A lone arginine stands out from the isoleucine-rich site on the target, a K Homology domain-containing protein from Bacillota. The binder was a nanobody, numbered here sequentially along its chain rather than by an antibody scheme. All structures and binding outcomes below were computed, and none was measured.

Target sequence: MEILDSMLSTIPASRGELSRYAPKILTMTINPDKIRDVIGPSGKQINKIIEDTGVKIDIEQDGTIFISSTEEDMNQKAKKKLLKIL

Starting nanobody: QVQLVESGGGSVQAGGSLRLSCAASGSTLRRLATAWFRQAPGKGREGVAVIDDRTYYGDAVKGRFTISQDNAKNTLYLQMNSLKPEDTAMYYCAAVFSSLSPGLFFDDDFVPYWGQGTQVTVSS

In silico complex, binder last:
């Protein structure tokens, strides 16, 4: 028991606490023809959303978008901002 | 602001090699990956290579070109081996958004920062 407790205190977080630090992923799909509007000229549109929310946004050519961060409310905020462009 | 300055372009015979360099300066490279693009006469600008956590290459140059980076010197390199006349182009250093997939970060419409370009001419 002592060794397990020591390992938990020297290893970052238990399994439950690791789930709080793990990235949360929100997926959405858009019409691929709208990808240019989401990214914007010179990437200005998507970069502003990333700066405002702190999330990671990955965009696939088929219109699939992955939004990830450790904060679910920021993922939802980024999704709202993306939907407003569309 | 990011500034990118290319060097190392020139003329070479087919089968030869060239090494391009790109000096980068600025405070915002953290969210950006560094890349090479090229534009052949009468054609659109196309992606050549990107380096981030991994490297990505356009199909036409895979196996012949190698992208590398010296973070201590903020310098990007493109080693071009086995050059062909169809590699003749203006080569641009660029910064691209690493959050985009390869088909997107190679789209020049989405590129925030460009160098001035350096000419590479490959004669047969």
């Amino acid at each position: 028991m002592e060794i397990l407790d020591s390992m938990l205190s020297t290893i970052p977080a238990s399994r439950g606490e690791l789930s709080r630090y793990a990235p949360k992923i929100l997926t959405m799909t858009i019409n691929p023809d709208k990808i240019r509007d989401v990214i914007g000229p010179s990437g200005k549109q998507i970069n502003k959303i990333i700066e405002d929310t702190g999330v990671k946004i990955d965009i696939e050519q088929d219109g699939t978008i992955f939004i990830s961060s450790t904060e679910e409310d920021m993922n939802q905020k980024a999704k709202k901002k993306l939907l407003k462009i569309l | 602001q990011v500034q990118l300055v290319e060097s190392g372009g020139g003329s070479v015979q087919a089968g030869g090699s060239l090494r391009l360099s790109c000096a980068a300066s600025g405070s915002t490279l953290r969210r950006l990956a560094t890349a090479w693009f090229r534009q052949a006469p009468g054609k659109g600008r196309e992606g050549v290579a990107v380096i981030d956590d991994r490297t990505y290459y356009g199909d036409a140059v895979k196996g012949r070109f190698t992208i590398s980076q010296d973070n201590a010197k903020n310098t990007l390199y493109l080693q071009m081996n086995s050059l062909k006349p169809e590699d003749t182009a203006m080569y641009y250093c660029a910064a691209v958004f690493s959050s985009l997939s390869p088909g997107l970060f190679f789209d020049d419409d989405f590129v925030p920062y460009w160098g001035q370009g350096t000419q590479v001419t490959v004669s047969s």

The starting design bound through CDR3. Its Asp107 and Asp109 formed salt bridges with that arginine, the target's Arg36, while its Leu100, Leu104 and Phe110 covered a nonpolar patch that included the target's Ile35, Ile39 and Ile59. The binder's Ser101 paired backbone to backbone with Ile59, on a strand, and its Phe97 lay against the target's Gly43 and Asn47. Each design was compared with its parent, the best design up to that point.

## Design 1: G103E

With G103E, the binder was predicted to bind less strongly. Its Gly103 had only grazed the target's Gln61, and the variant could not be placed reliably. The loop may need glycine's flexibility or small size here.

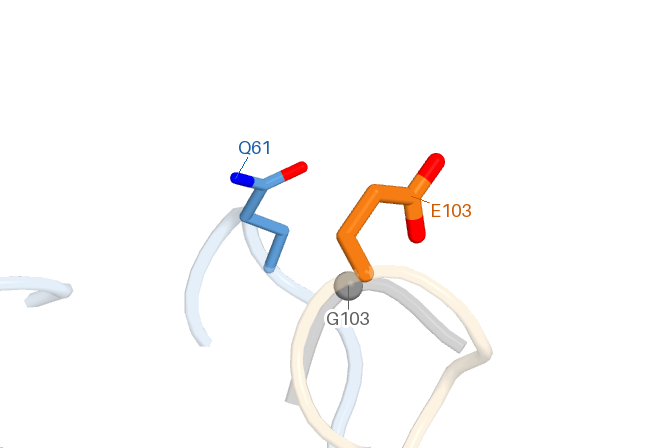
G103E beside the target's Gln61, with the old side chain gray, the new one orange and target residues blue. Each close-up shows one of several predicted models, with close polar atoms joined by dashes; some don't hold up in repeat predictions, and the text doesn't count them.

## Design 2: P112K

When P112K was modeled, the complex was destabilized. The binder's Pro112 had made only slight contact with the target's Ser42, and no dependable pose emerged with lysine. Proline restricts the backbone, so its value may lie in shaping CDR3.

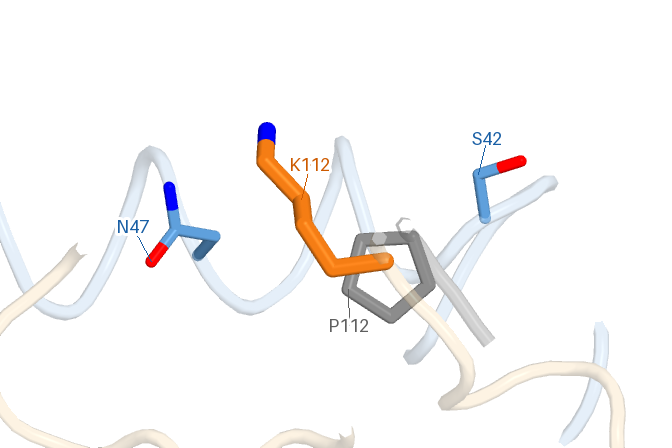
P112K laid onto the earlier design's pose, near the target's Ser42 and Asn47.

## Design 3: S98A/P112K

If S98A/P112K were made, binding would probably be compromised. The binder's Ser98 had no consistent target contact, and the variant's placement was uncertain. Since P112K had ranked lower alone, this said little about the alanine.

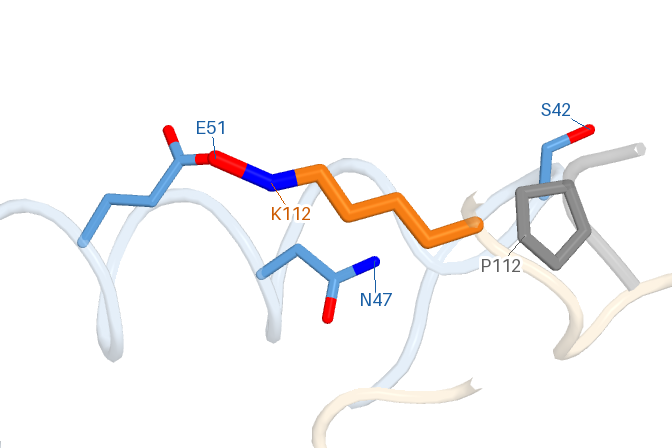
P112K with the target's Ser42, Asn47 and Glu51.

## Design 4: P112Y

Against the parent, P112Y ranked lower for predicted binding. Tyrosine, like lysine, left the pose unresolved. Similar results from such different side chains suggested that losing the binder's proline was the problem.

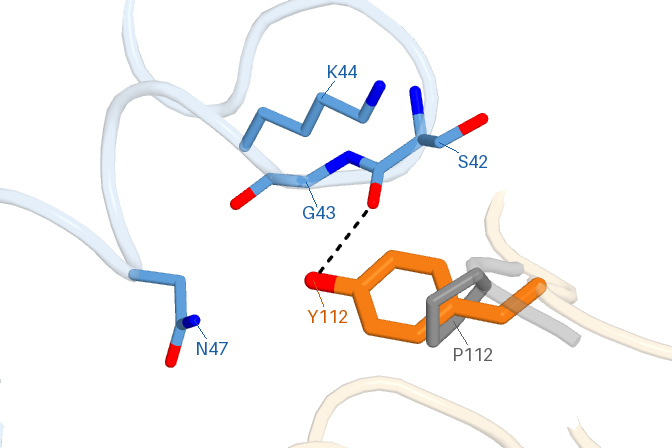
P112Y with the target's Ser42, Gly43, Lys44 and Asn47.

## Design 5: F97L/F110Y

Given F97L/F110Y, the model expected essentially unaltered binding. The binder's Leu97 only brushed the target's Ile39, Gly43, Ile46 and Asn47, where phenylalanine had packed against Gly43 and Asn47. Tyr110 stayed against the target's Arg36 and Ile39 and added a backbone hydrogen bond to Gly43. The binder's Ser101 also traded a hydrogen bond to the target's Ile59 backbone for one to that of Gln61. Gains and losses may have canceled, and the parent was kept.

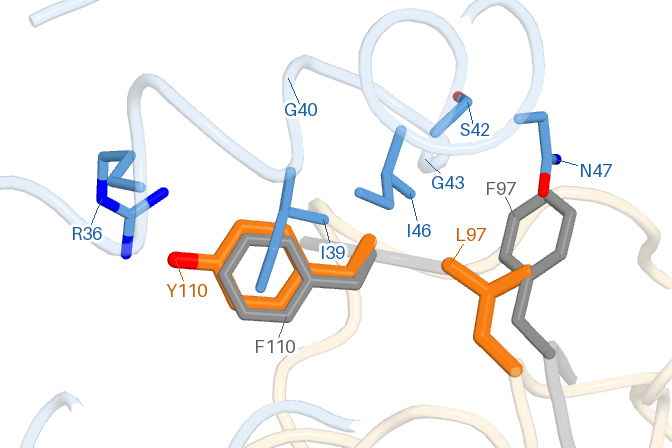
F97L/F110Y among the target's Arg36, Ile39, Gly43 and Asn47.

## Design 6: L104V

Edited by L104V, the binder was expected to bind less strongly. Its Leu104 had nestled against the target's Ile35, Ile59 and Gln61, whereas valine gave no trustworthy pose. Valine is also hydrophobic, but may be too short to fill this patch.

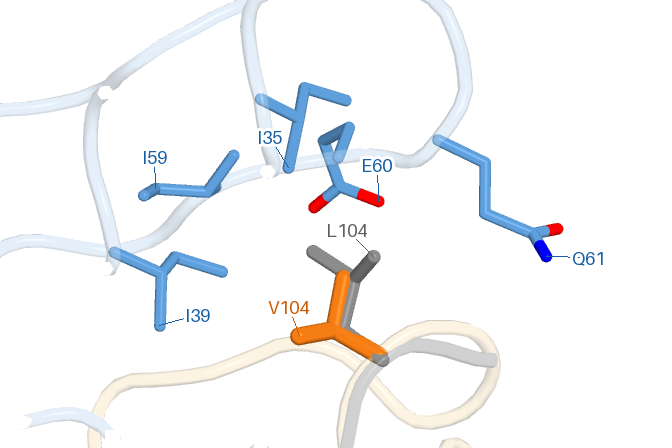
L104V near the target's Ile35, Ile39, Ile59 and Gln61.

## Design 7: F97L/P112Y

Modeling F97L/P112Y gave a less stable complex. The binding mode was uncertain, so no new contacts could be read. P112Y had already ranked lower alone, and removing the binder's proline could have been enough to explain this.

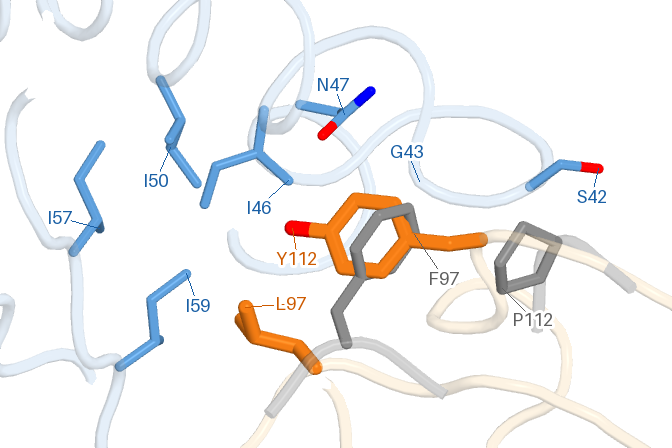
F97L/P112Y near the target's Ser42, Gly43, Ile46 and Asn47.

## Design 8: L104F

If L104F were made, binding would probably stay about the same. The binder's Phe104 kept leucine's contacts with the target's Ile35, Ile59 and Gln61 and also reached Ile39. The patch apparently had room for a larger nonpolar group without rewarding it, so leucine stayed.

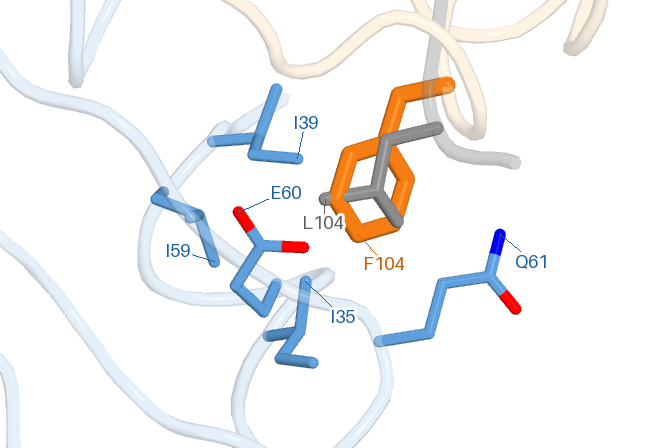
L104F against the target's Ile35, Ile39, Ile59 and Gln61.

## Design 9: S99K/D107Y

The S99K/D107Y variant ranked below the parent for predicted binding. The binder's Ser99 had lightly touched the target's Ile50, Ile57, Asp58 and Ile59, and its Asp107 had paired with Arg36. The variant had no reliable placement. Tyrosine cannot make that salt bridge, and lysine might be repelled by the target's Lys56, but the two effects were not separated.

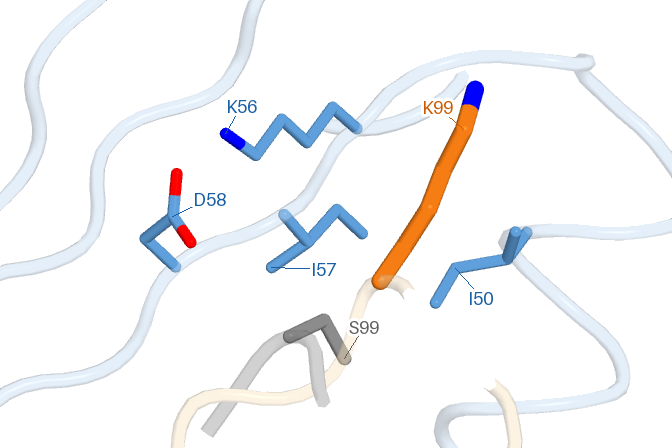
S99K laid onto the earlier design's pose, near the target's Ile50, Lys56, Ile57 and Asp58.

## Design 10: V96T

Given V96T, the model expected improved binding. The binder's Val96 had no lasting target contact, but threonine, similar in shape and carrying a hydroxyl, hydrogen-bonded to the target's helical Asn47.

The pose shifted as well. The binder's Phe97 left the target's Gly43, packed against Ile50 and gained a backbone hydrogen bond to Asn47. Outside CDR3, the binder's Asp53 formed a salt bridge with the target's Lys56, while its Ser101 lost the side-chain bond to the Ile59 backbone. The gain probably reflected this whole reseating, and V96T became the parent.

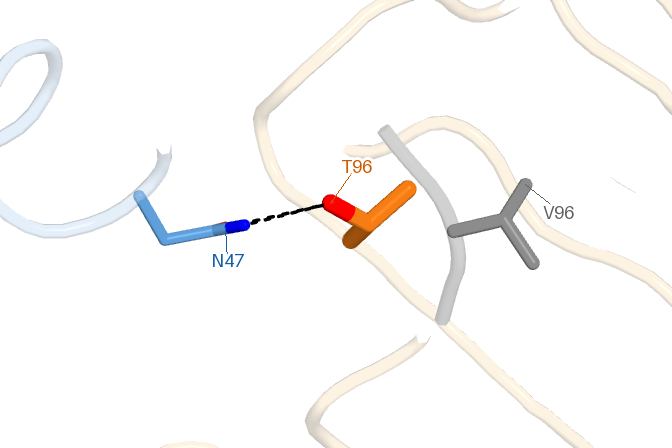
V96T at the target's Asn47, with the old binder laid onto the new pose.

## Design 11: S99N/V111I

With S99N/V111I, the binder was predicted to bind more strongly. In the shifted pose, its Ser99 already made backbone hydrogen bonds with the target's Ile57 and Ile59, and both packed against and hydrogen-bonded to Asp58. Asn99 kept all of these. The binder's Ile111, like valine, only skimmed the target's Ser42 and Gly43, and the salt bridge to the target's Lys56 disappeared. The contacts did not explain the gain, and neither edit could be credited alone. Both were carried forward.

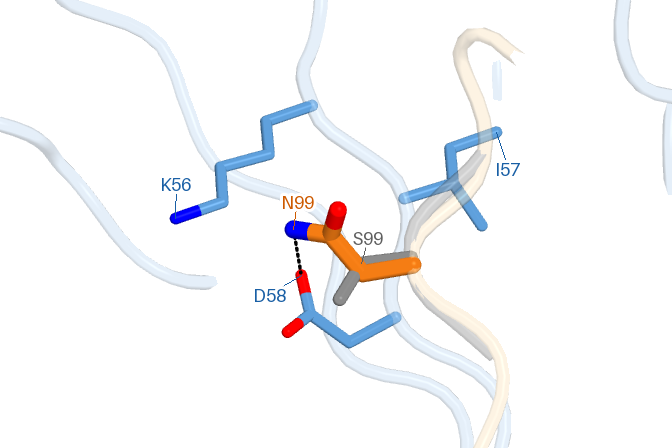
S99N beside the target's Lys56, Ile57 and Asp58.

## Design 12: S101T

When S101T was modeled, the complex was strongly destabilized. The binder's Ser101 had paired with the backbone of the target's Ile59, and threonine left no credible pose. Because the hydroxyl was retained, the added methyl branch was the likely cause, perhaps by crowding the strand.

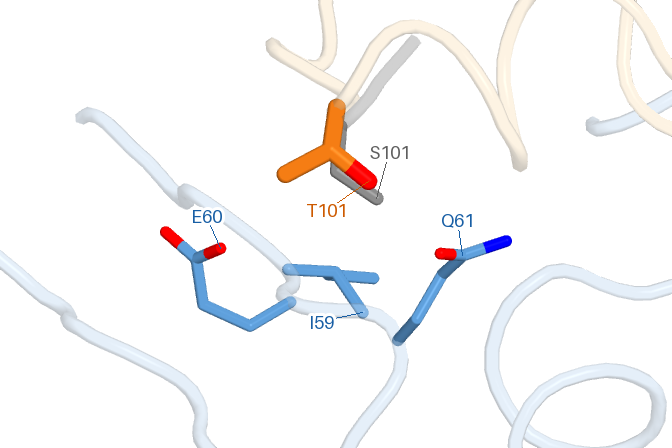
S101T beside the target's Ile59, Glu60 and Gln61.

## Design 13: G103V

If G103V were made, binding would probably be severely compromised. The binder's Gly103 still scarcely met the target's Gln61, yet valine left the placement in doubt. With both charged and nonpolar replacements disfavored, the loop seemed to need a conformation or tight fit that glycine allows.

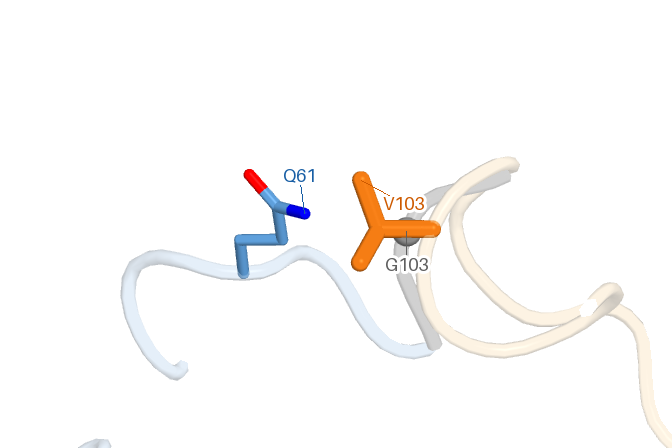
G103V near the target's Gln61.

## Design 14: S98T/L104S

The S98T/L104S variant ranked far below the parent for predicted binding. The binder's Ser98 had by now settled against the target's Ile46, and the variant gave no dependable pose. A small polar residue in place of the binder's Leu104 would plausibly uncover the target's Ile35 and Ile59, though crowding by Thr98 could also have contributed.

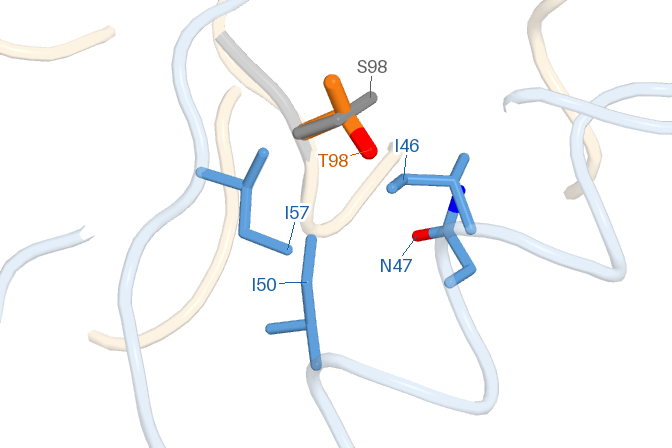
S98T near the target's Ile46, Asn47, Ile50 and Ile57.

## Design 15: L104R/D107Y

Given L104R/D107Y, the model expected greatly diminished binding. No reliable arrangement was found. The edits put a positive charge where leucine had covered the target's isoleucines and removed an acidic partner of the target's Arg36. Either could have been costly.

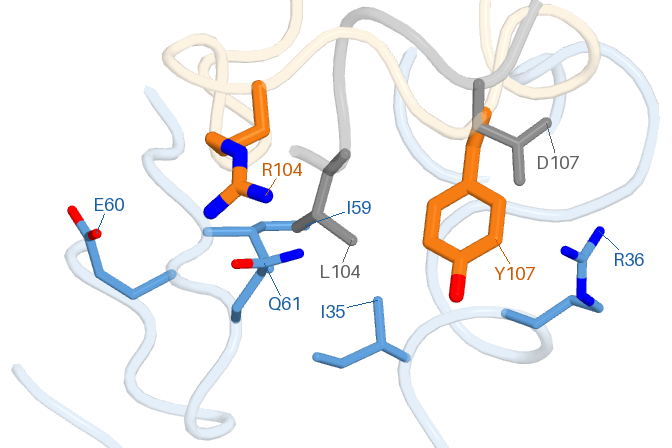
L104R/D107Y laid onto the earlier design's pose, near the target's Ile35, Arg36, Ile59 and Gln61.

## Design 16: S101I

Edited by S101I, the binder was expected to bind much less strongly. Its pose was again unresolved. Isoleucine, like threonine, branches next to the backbone, which supported the idea that there was little room where the binder paired with the target's Ile59.

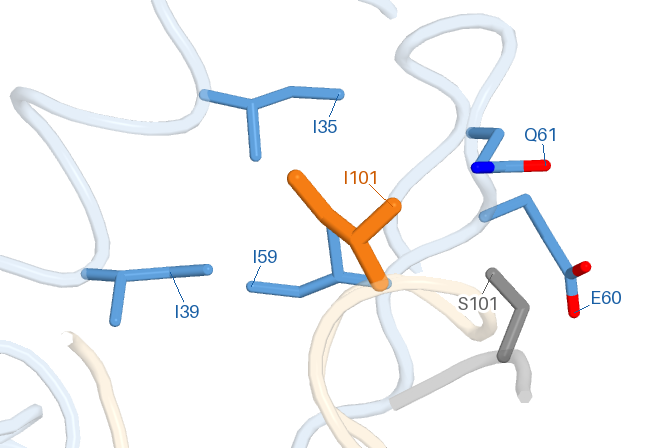
S101I laid onto the earlier design's pose, near the target's Ile59, Glu60 and Gln61.

## Design 17: F97L/S101A

When F97L/S101A was modeled, the complex was stabilized. The binder's Leu97 preserved phenylalanine's backbone hydrogen bond to the target's Asn47 and its packing against Asn47, Ile50 and Glu51. Ala101 kept the backbone pairing with the target's Ile59 and added packing against Glu60. Neither the aromatic ring nor the hydroxyl appeared necessary in this pose, although the gain could not be assigned to one edit. The pair became part of the parent.

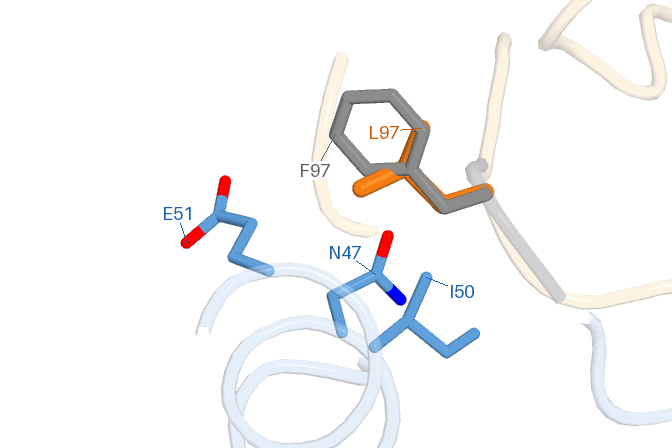
F97L against the target's Asn47, Ile50 and Glu51.

## Design 18: P112K

If P112K were made in this parent, binding would probably be badly compromised. The binder's Pro112 lay lightly against the target's Ser42, Gly43 and Asn47, and lysine again prevented a clear placement. The inferred need for proline had outlasted the change in pose.

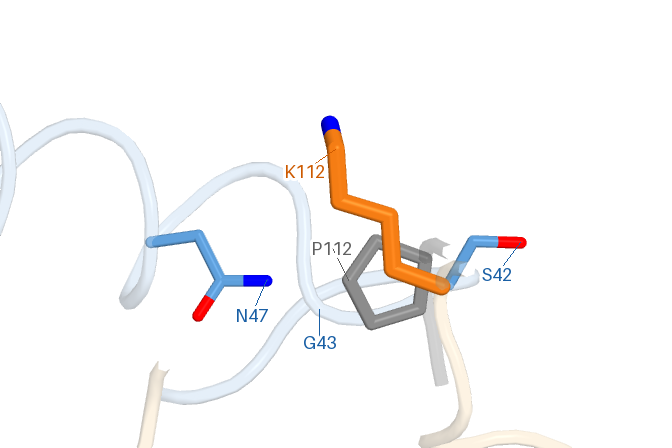
P112K near the target's Ser42, Gly43 and Asn47.

## Design 19: S98A

Against the parent, S98A ranked higher for predicted binding. The binder's Ala98 packed against the target's Ile46, as serine had. A methyl group may suit that nonpolar neighbor better, since burying a hydroxyl without a partner is costly. The edit was kept, and its earlier showing alongside P112K had been a poor guide to its effect here.

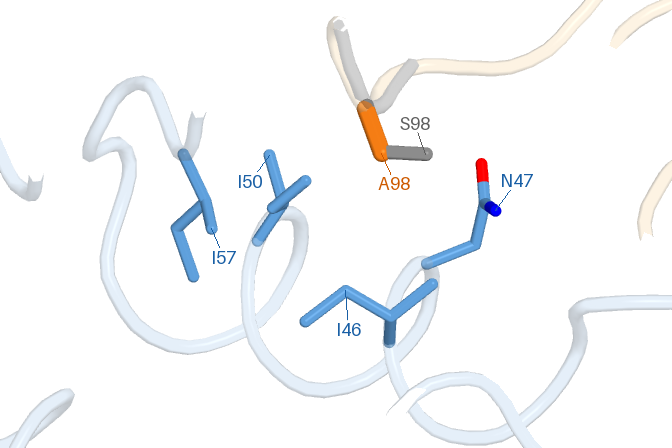
S98A with the target's Ile46, Asn47, Ile50 and Ile57.

## The final design

The best design carried V96T/F97L/S98A/S99N/S101A/V111I. It ranked far above the start for predicted binding, and its interface was modeled with confidence.

Final sequence: QVQLVESGGGSVQAGGSLRLSCAASGSTLRRLATAWFRQAPGKGREGVAVIDDRTYYGDAVKGRFTISQDNAKNTLYLQMNSLKPEDTAMYYCAATLANLAPGLFFDDDFIPYWGQGTQVTVSS

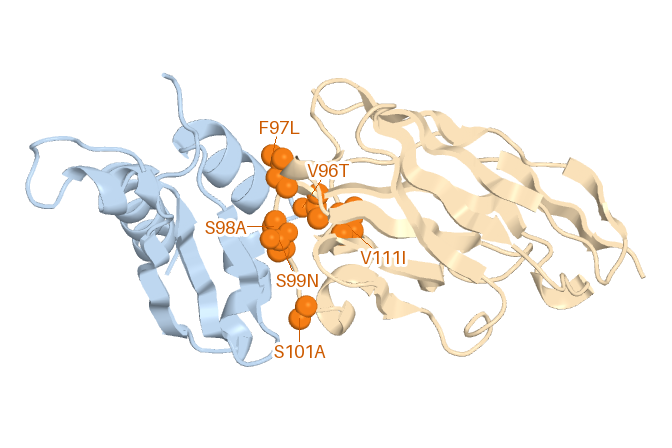
The final complex, with the target pale blue, the binder pale orange and side chains that differ from the start as orange spheres.

## What the target wants

The predictions favored a CDR3 that spanned the target's helices and strand edge. On the helical side, the binder's Thr96 supplied a hydroxyl for the target's Asn47, its Leu97 packed against Asn47, Ile50 and Glu51, and its Tyr113 hydrogen-bonded to Glu51. A small nonpolar residue at binder position 98 suited the target's Ile46.

Along the strand, binder positions 99 and 101 paired with the backbone of the target's Ile57 and Ile59. Position 99 accepted a compact polar partner for the target's Asp58, while position 101 favored a small, unbranched side chain.

The binder's Leu100, Leu104 and Phe110 covered the target's Ile35, Ile39 and Ile59, with leucine or phenylalanine serving at 104. The binder's Asp107 kept its salt bridge to the target's Arg36, although it was never edited alone, and its Asp109 bonded to the target's Ser42 backbone.

The predictions argued against branching at binder position 101, shortening 104 and, less conclusively, making 104 polar or removing the charge at 107. They also favored keeping the binder's Gly103 and Pro112, where every replacement tried ranked lower despite how little those residues touched the target.